Designing a minibinder for a putative gamma-glutamylcyclotransferase

The surface this binder covers combines an acidic loop, flanked by aromatic residues, with a helix near the target's C-terminus. The target is a putative gamma-glutamylcyclotransferase from Cellvibrionales, possibly one domain of it. Every structure and outcome here is computed, and none comes from an experiment.

Target sequence: MQAIFLYGSLMDTEIRRHVFADTVSPGQVRPAVARDHRTLTYPGETFPILVPQPGGLVQGEVLLSPNSEALARMAFYEGDEYGMAALNIELENGQQLTAHYNQASNEELPVTEPWCFHQWQRSERDTLVEMCRQYMHRCWGKMSVLEADAVWQELQSLRA

Starting binder, 63 residues: SEEFRRKVAALRDFLYNSGLSPARKVELVDQLHEQVRAALGKNSPLAKELVGLYRIFKAQADQ

Backbone model:
Amino acid sequence: MQAIFLYGSLMDTEIRRHVFADTVSPGQVRPAVARDHRTLTYPGETFPILVPQPGGLVQGEVLLSPNSEALARMAFYEGDEYGMAALNIELENGQQLTAHYNQASNEELPVTEPWCFHQWQRSERDTLVEMCRQYMHRCWGKMSVLEADAVWQELQSLRA
Amino acid sequence: SEEFRRKVAALRDFLYNSGLSPARKVELVDQLHEQVRAALGKNSPLAKELVGLYRIFKAQADQ
């Protein structure tokens, strides 16, 4: 049974709705904490990376038991099947379990500022929600990932 | 990811120096892009570079 730790835009319910459609029910997503980690802004972008940090704490969510279509949709949106790494997470009831998370490129990235989900929701969310809506509507099930990435980059260029 | 960096550079050089059709060049870009995207993510510099190559050769194929 697979568990996916969510620490970025997929914690937003509208982003999840556009990415997952009806493949994920509300009950499959629960609050979860990753200890000894922190989130940093991906250089040049508005989304986070999750990195080890002794003593750190990331308040995220866990997606429980996603089916194969949900996993495929997530990979299509995130673009990273081999960026999945394992970590221990803690549920609200204190239960611990192993989950997988989207580890960003292992390239050496400059240290950036901390990423805050609620600050992102106030300032960046509406643009990304519309990008995700158009991206999934235009691309999912209709073109190759190469073609879809070209559309994504086009959408990114219009956000300025 | 040094291995992928070398592969992308080699593909770029091969495509610019080859007589393959633009459509065939797009296919080769697609194959490597699938691997790079899966390993490093769609926002990685190498994945973005491959999308750039796609645009170039796709435009040629559409002529």

Each round mutates the binder and compares the result with the best design so far, initially the starting sequence. Only improvements are carried forward.

Round 1. Problem: Binder H33 hydrogen-bonds to target D149, K42 bonds to the backbone of target Y77 and G79, and N43 rests on target F47. What do H33F, K42A and N43S do together? Solution: They are predicted to diminish binding sharply, and no reliable pose emerges. Removing polar groups from 33 and 42 may be responsible, but the mutations cannot be separated.

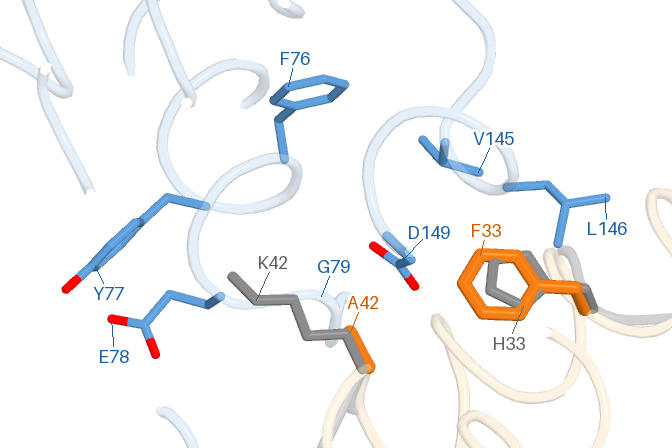
K42A and H33F, overlaid on the earlier pose near target Y77, G79 and D149, with old side chains gray, new ones orange and target residues blue. The close-ups each come from a single predicted structure, whose polar contacts are dashed; the text counts only contacts that most of the models share.

Round 2. Problem: In the binder's second helix, D30 touches target L146, while A38 lies against target Y82 and bonds to that loop's backbone. How do D30L and A38R fare? Solution: Predicted binding is reduced, and the binder's placement becomes uncertain. Arginine might crowd the loop, although leucine could equally be at fault.

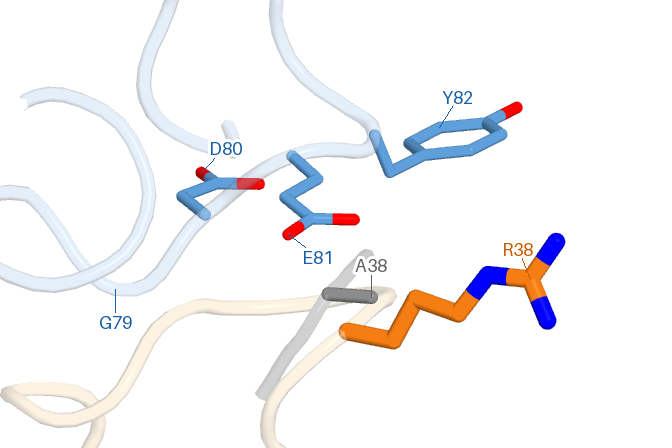
A38R beside target D80, E81 and Y82.

Round 3. Problem: Binder loop residue K42 also lies against target D149 and W152. What follows from K42E alone? Solution: A large predicted loss, with no dependable pose. Glutamate probably suffers among the target's acidic groups, and it cannot donate lysine's hydrogen bond to the backbone.

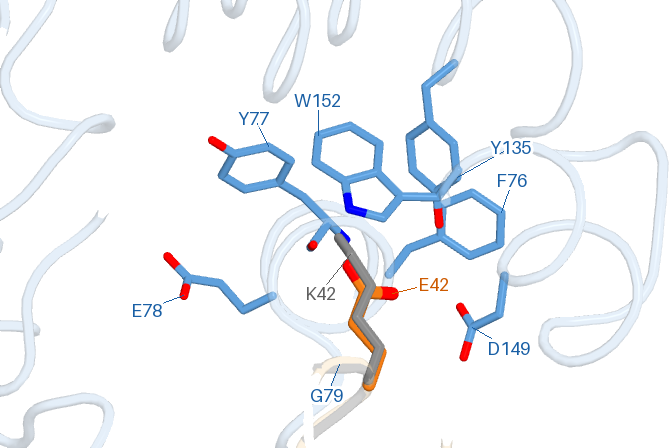
K42E, overlaid on the earlier pose near target Y77, D149 and W152.

Round 4. Problem: Binder V26, in the second helix, has no lasting target contact, while K42 reaches target W152. What about V26Y with K42Y? Solution: The pair is expected to reduce affinity greatly, and the model finds no convincing arrangement. A ring may be a poor substitute for a flexible, positive chain, though V26Y clouds the comparison.

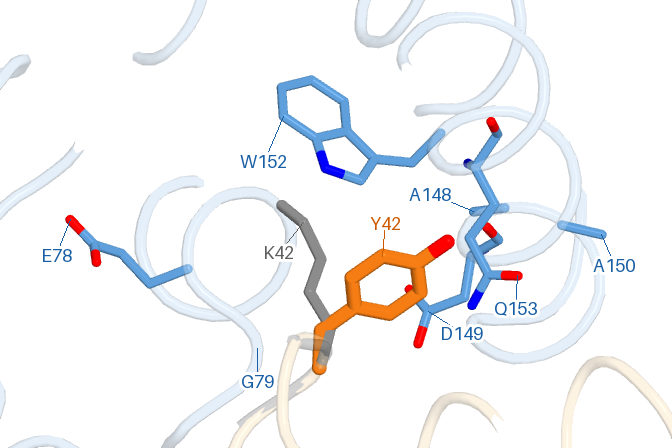
K42Y, overlaid on the earlier pose near target E78, D149 and W152.

Round 5. Problem: Binder K42 and N43 touch target W152 and F47, respectively. How do K42Y and N43Y suit these aromatic neighbours? Solution: They are predicted to be strongly deleterious, again without a trustworthy pose. Every replacement of K42 so far removes its positive charge, a plausible common cause.

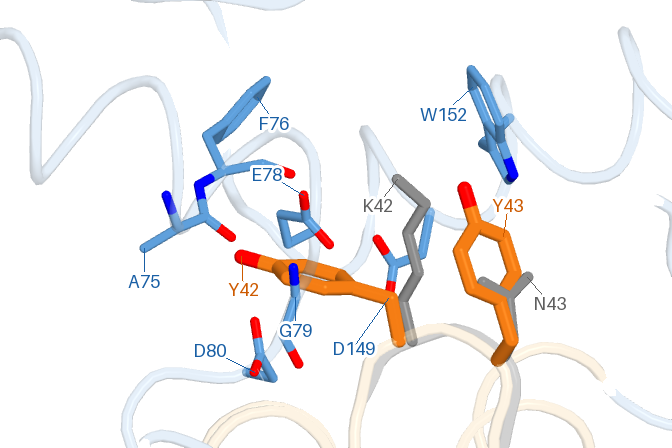
K42Y and N43Y, overlaid on the earlier pose near target E78, D149 and W152.

Round 6. Problem: Binder R37, in the second helix, forms a salt bridge with target D149 and hydrogen-bonds to target Y135 and the backbone of A75 and F76. Binder loop residue G41 bonds to target G79, backbone to backbone. What do R37L and G41H bring? Solution: Predicted binding is greatly reduced, and no pose is credible. Leucine has no polar tip, and histidine may not fit a turn built around glycine.

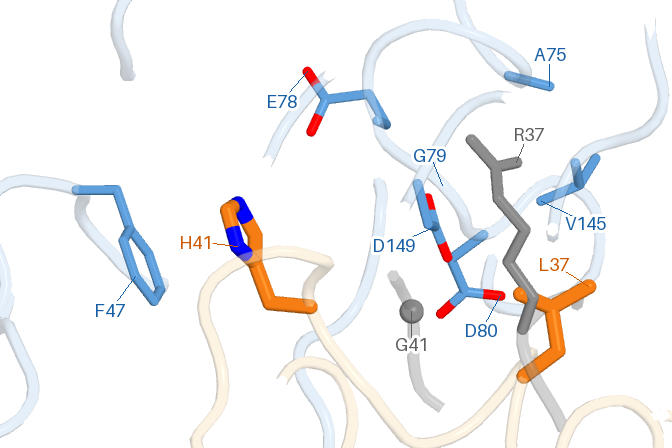
R37L and G41H near target A75, G79 and D149.

Round 7. Problem: Binder H33 and R37 both engage target D149, and G41 meets target G79. What is the effect of H33Y, R37Q and G41A? Solution: Another large predicted loss, with the complex poorly defined. Glutamine may be too short for arginine's partners, but either other mutation could matter as much.

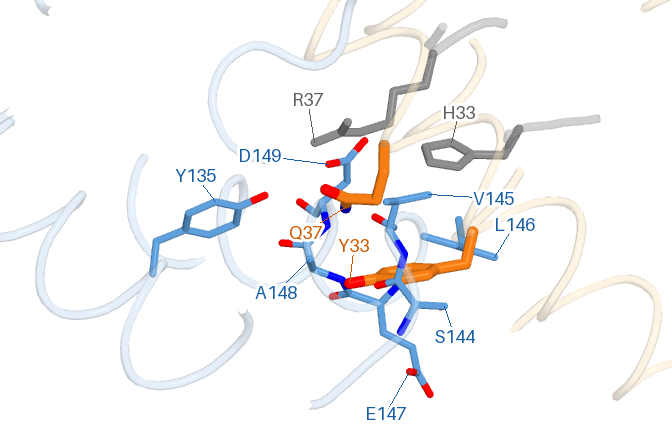
R37Q and H33Y, overlaid on the earlier pose near target Y135, V145 and D149.

Round 8. Problem: Binder L11, in the first helix, and A47 and I56, in the third, make no steady target contact. What happens with L11F, A47S and I56K? Solution: The trio is predicted to boost binding and is kept. S47 only grazes target D149, F11 and K56 stay clear, and binder K42 gains a backbone bond with target E78. These contacts explain little, so the effect may be indirect.

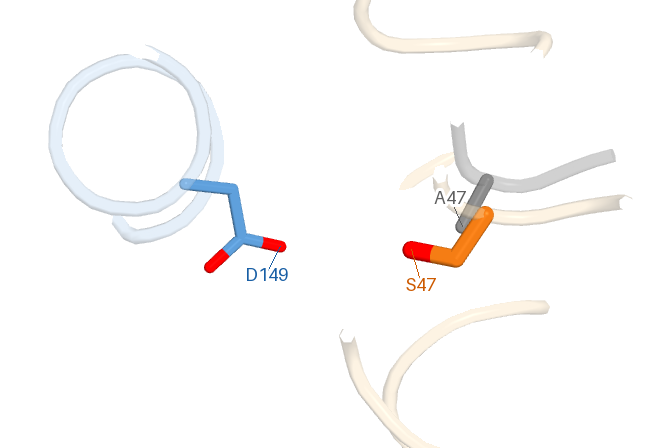
A47S beside target D149.

Round 9. Problem: Binder R37 bridges target D149 and the backbone of A75 and F76. What does R37Y do alone? Solution: Predicted binding is improved, and tyrosine carries forward. The salt bridge goes, but Y37 still bonds to the F76 backbone and lies against target E78, G79, V145 and D149. Binder positions 37 and 38 also gain backbone bonds with target D80. Snugger seating on the loop may outweigh the lost charge.

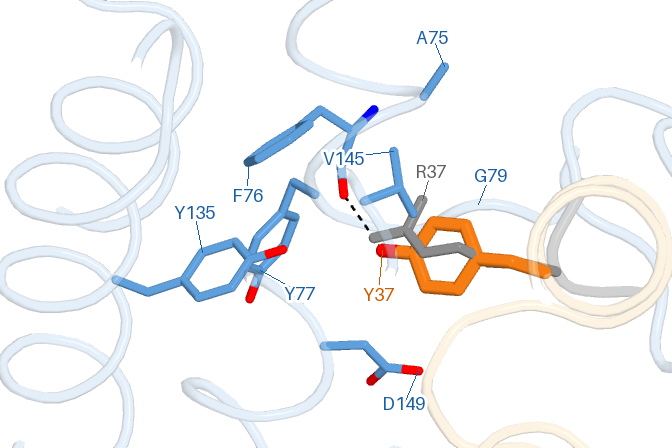
R37Y among target F76, G79, V145 and D149.

Round 10. Problem: Binder D30 touches target L146, and Y37 bonds to the backbone of target F76. Where do D30S and Y37W lead? Solution: They are expected to reduce affinity substantially. S30 scarcely reaches L146, and W37 packs into the site without the F76 bond. The backbone bonds to target D80 also vanish, suggesting that the larger ring unseats the helix, though serine may contribute.

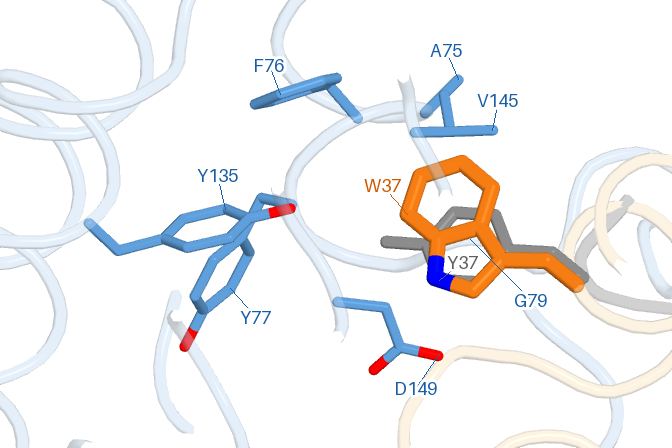
Y37W among target F76, G79, V145 and D149.

Round 11. Problem: Binder A38 bonds to the backbone of target D80, E81 and Y82, and A39 just brushes that loop. How do A38L and A39M perform? Solution: The predicted loss is large. Both new side chains touch Y82, but position 38 loses its bonds to D80 and E81. Added bulk probably holds the helix end away from the loop.

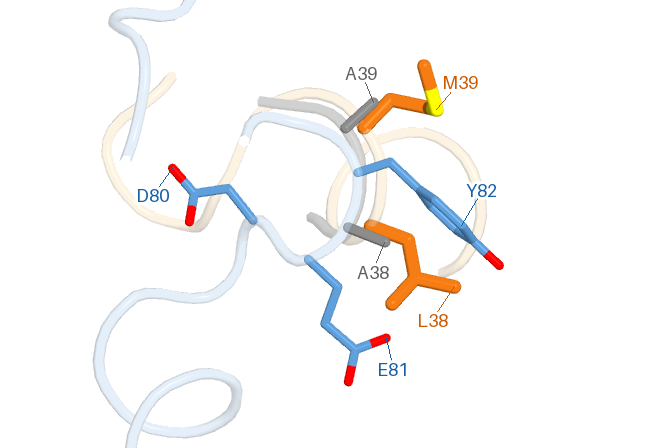
A38L and A39M beside target D80, E81 and Y82.

Round 12. Problem: Binder E2, in the first helix, has no steady contact, and A39 is barely within reach of target Y82. What comes of E2Y and A39Q? Solution: A predicted gain, so both stay. Q39 now lies against Y82, while Y2 remains off the interface. Binder R5 gains a salt bridge with target E108 as binder K48 loses one with target E45. Glutamine may extend the interface usefully, but its share is unknown.

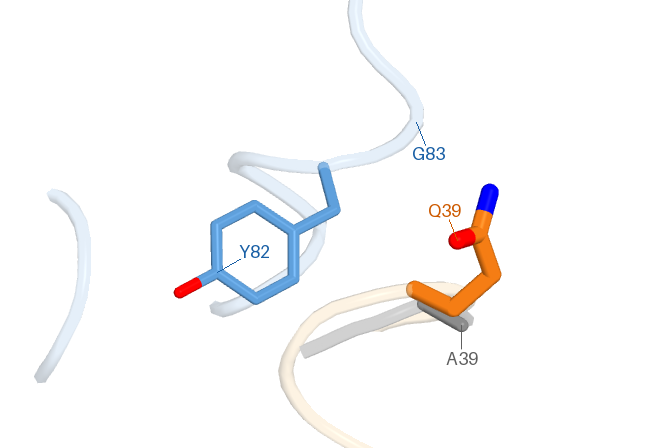
A39Q beside target Y82 and G83.

Round 13. Problem: Binder L40, ending the second helix, only skims target D80 and S105. What does L40V change? Solution: It is predicted to diminish binding markedly. V40 still brushes S105, but binder Y37 loses its bonds to the backbone of target F76 and Y77. Valine branches near the backbone and suits helices less well, so it may distort this segment.

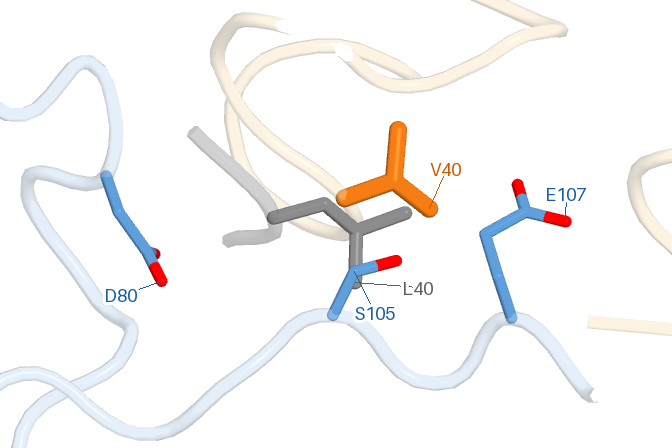
L40V near target D80, S105 and E107.

Round 14. Problem: Binder D30 rests on target L146. What results from D30E, which lengthens it by one carbon? Solution: Predicted binding is much reduced. E30 still touches L146, while binder Y54 loses contact with target A150. The contacts do not explain so large an effect.

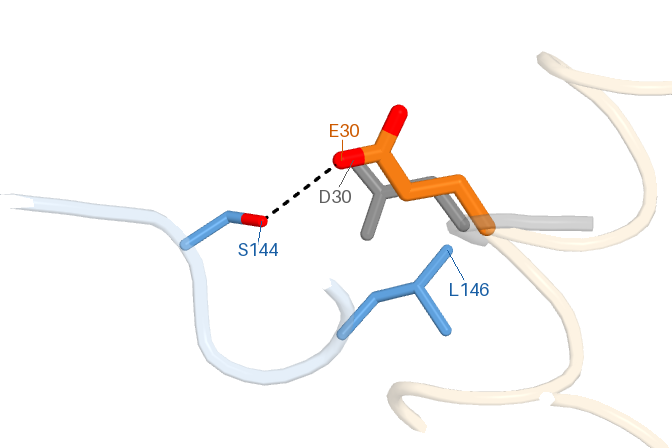
D30E beside target S144 and L146.

Round 15. Problem: Binder Y37 hydrogen-bonds to the backbone of target F76 and Y77. How does Y37F compare? Solution: It is predicted to be severely deleterious, leaving no reliable pose. Only the hydroxyl is removed, which suggests that this site needs a hydrogen-bond donor as well as packing.

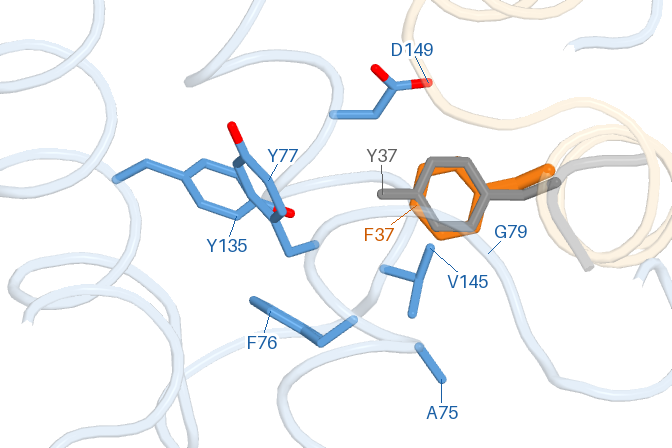
Y37F among target F76, Y77 and D149.

Round 16. Problem: Binder F14, in the first helix, has no steady contact, while Y37 bonds to the target backbone. What do F14D and Y37R produce? Solution: They are expected to enhance affinity, and both are retained. R37 recovers its bonds to target A75, Y135 and D149 and keeps those to F76 and D80. D14 stays off the interface. Arginine may suit the changed binder better, but F14D prevents a clean comparison with tyrosine.

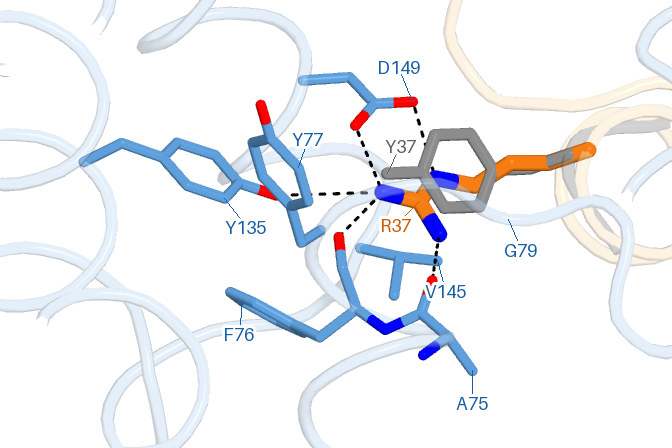
Y37R among target A75, F76, Y135 and D149.

Round 17. Problem: Binder S1, at the N-terminus, hydrogen-bonds to target E107. What is the outcome of S1E? Solution: Predicted binding is reduced. E1 bonds to target S105 and the N106 backbone but brings a negative charge close to E107. Repulsion probably outweighs the new bonds.

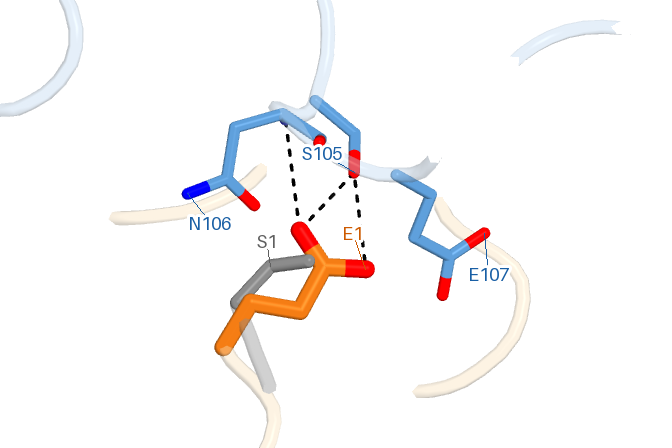
S1E beside target S105, N106 and E107.

Round 18. Problem: Binder Q39 bonds to the backbone of target Y82, L40 skims target S105, and K48, in the third helix, again pairs with target E45. What about Q39A, L40F and K48Q? Solution: Together they give a large predicted loss. A39 loses contact, F40 adds little, and Q48 trades the salt bridge for a backbone bond to target Q153. Binder R37 and A38 lose backbone bonds to target D80, so the helix end may have shifted.

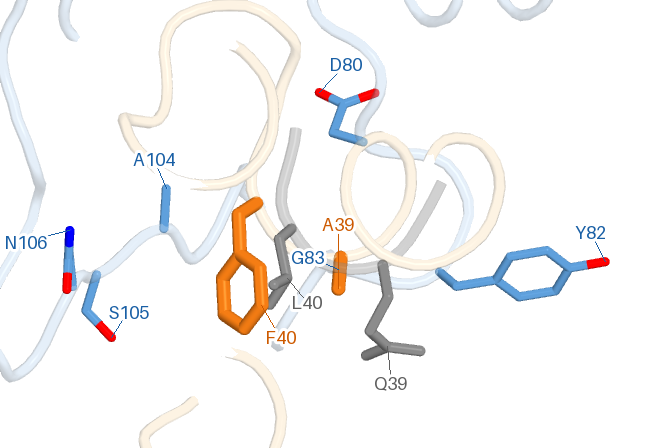
L40F and Q39A near target D80, Y82 and S105.

Round 19. Problem: Binder R37 pairs with target D149, A38 lies against target E81 and Y82, and L40 grazes target D80. How do R37Y, A38H and L40A fare? Solution: They are predicted to diminish binding greatly. H38 adds a hydrogen bond to E81, but binder positions 37 and 42 both lose hold of D149. Since tyrosine helped earlier, histidine's bulk, the loss of leucine or the changed background may be responsible.

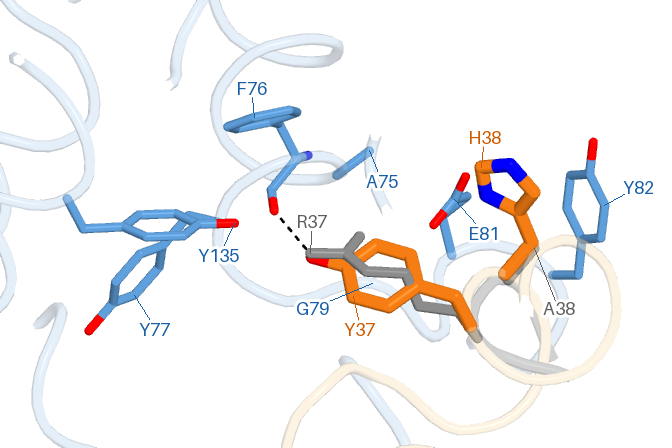
R37Y and A38H near target F76, E81 and Y82.

The best design overall comes from round 16. It carries E2Y, L11F, F14D, A39Q, A47S and I56K, with R37 restored. Its modelled interface is confident, and its predicted binding is greatly improved over the start.

Final binder: SYEFRRKVAAFRDDLYNSGLSPARKVELVDQLHEQVRAQLGKNSPLSKELVGLYRKFKAQADQ

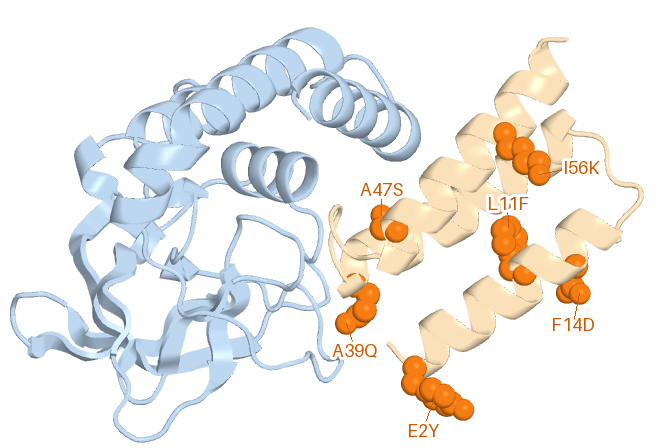
The final complex, with the target pale blue, the binder pale orange and side chains that differ from the start as orange spheres.

The predictions favor a binder that seats a helix end against the backbone of target D80 to Y82 while also engaging target D149. Binder position 37 needs a long side chain whose tip can donate a hydrogen bond to the target F76 backbone, such as arginine or tyrosine. Lysine suits 42, alanine 38 and leucine 40, and glutamine at 39 appears compatible. Binder D30, H33, V51, Y54 and R55 cover the target helix from V145 to Q153. D30 is best left alone, while H33 and the loop's G41 are changed only in losing combinations and the other three go untested. The predictions argue against acids at 1 or 42, phenylalanine at 37, valine at 40 and, less certainly, bulk at 38.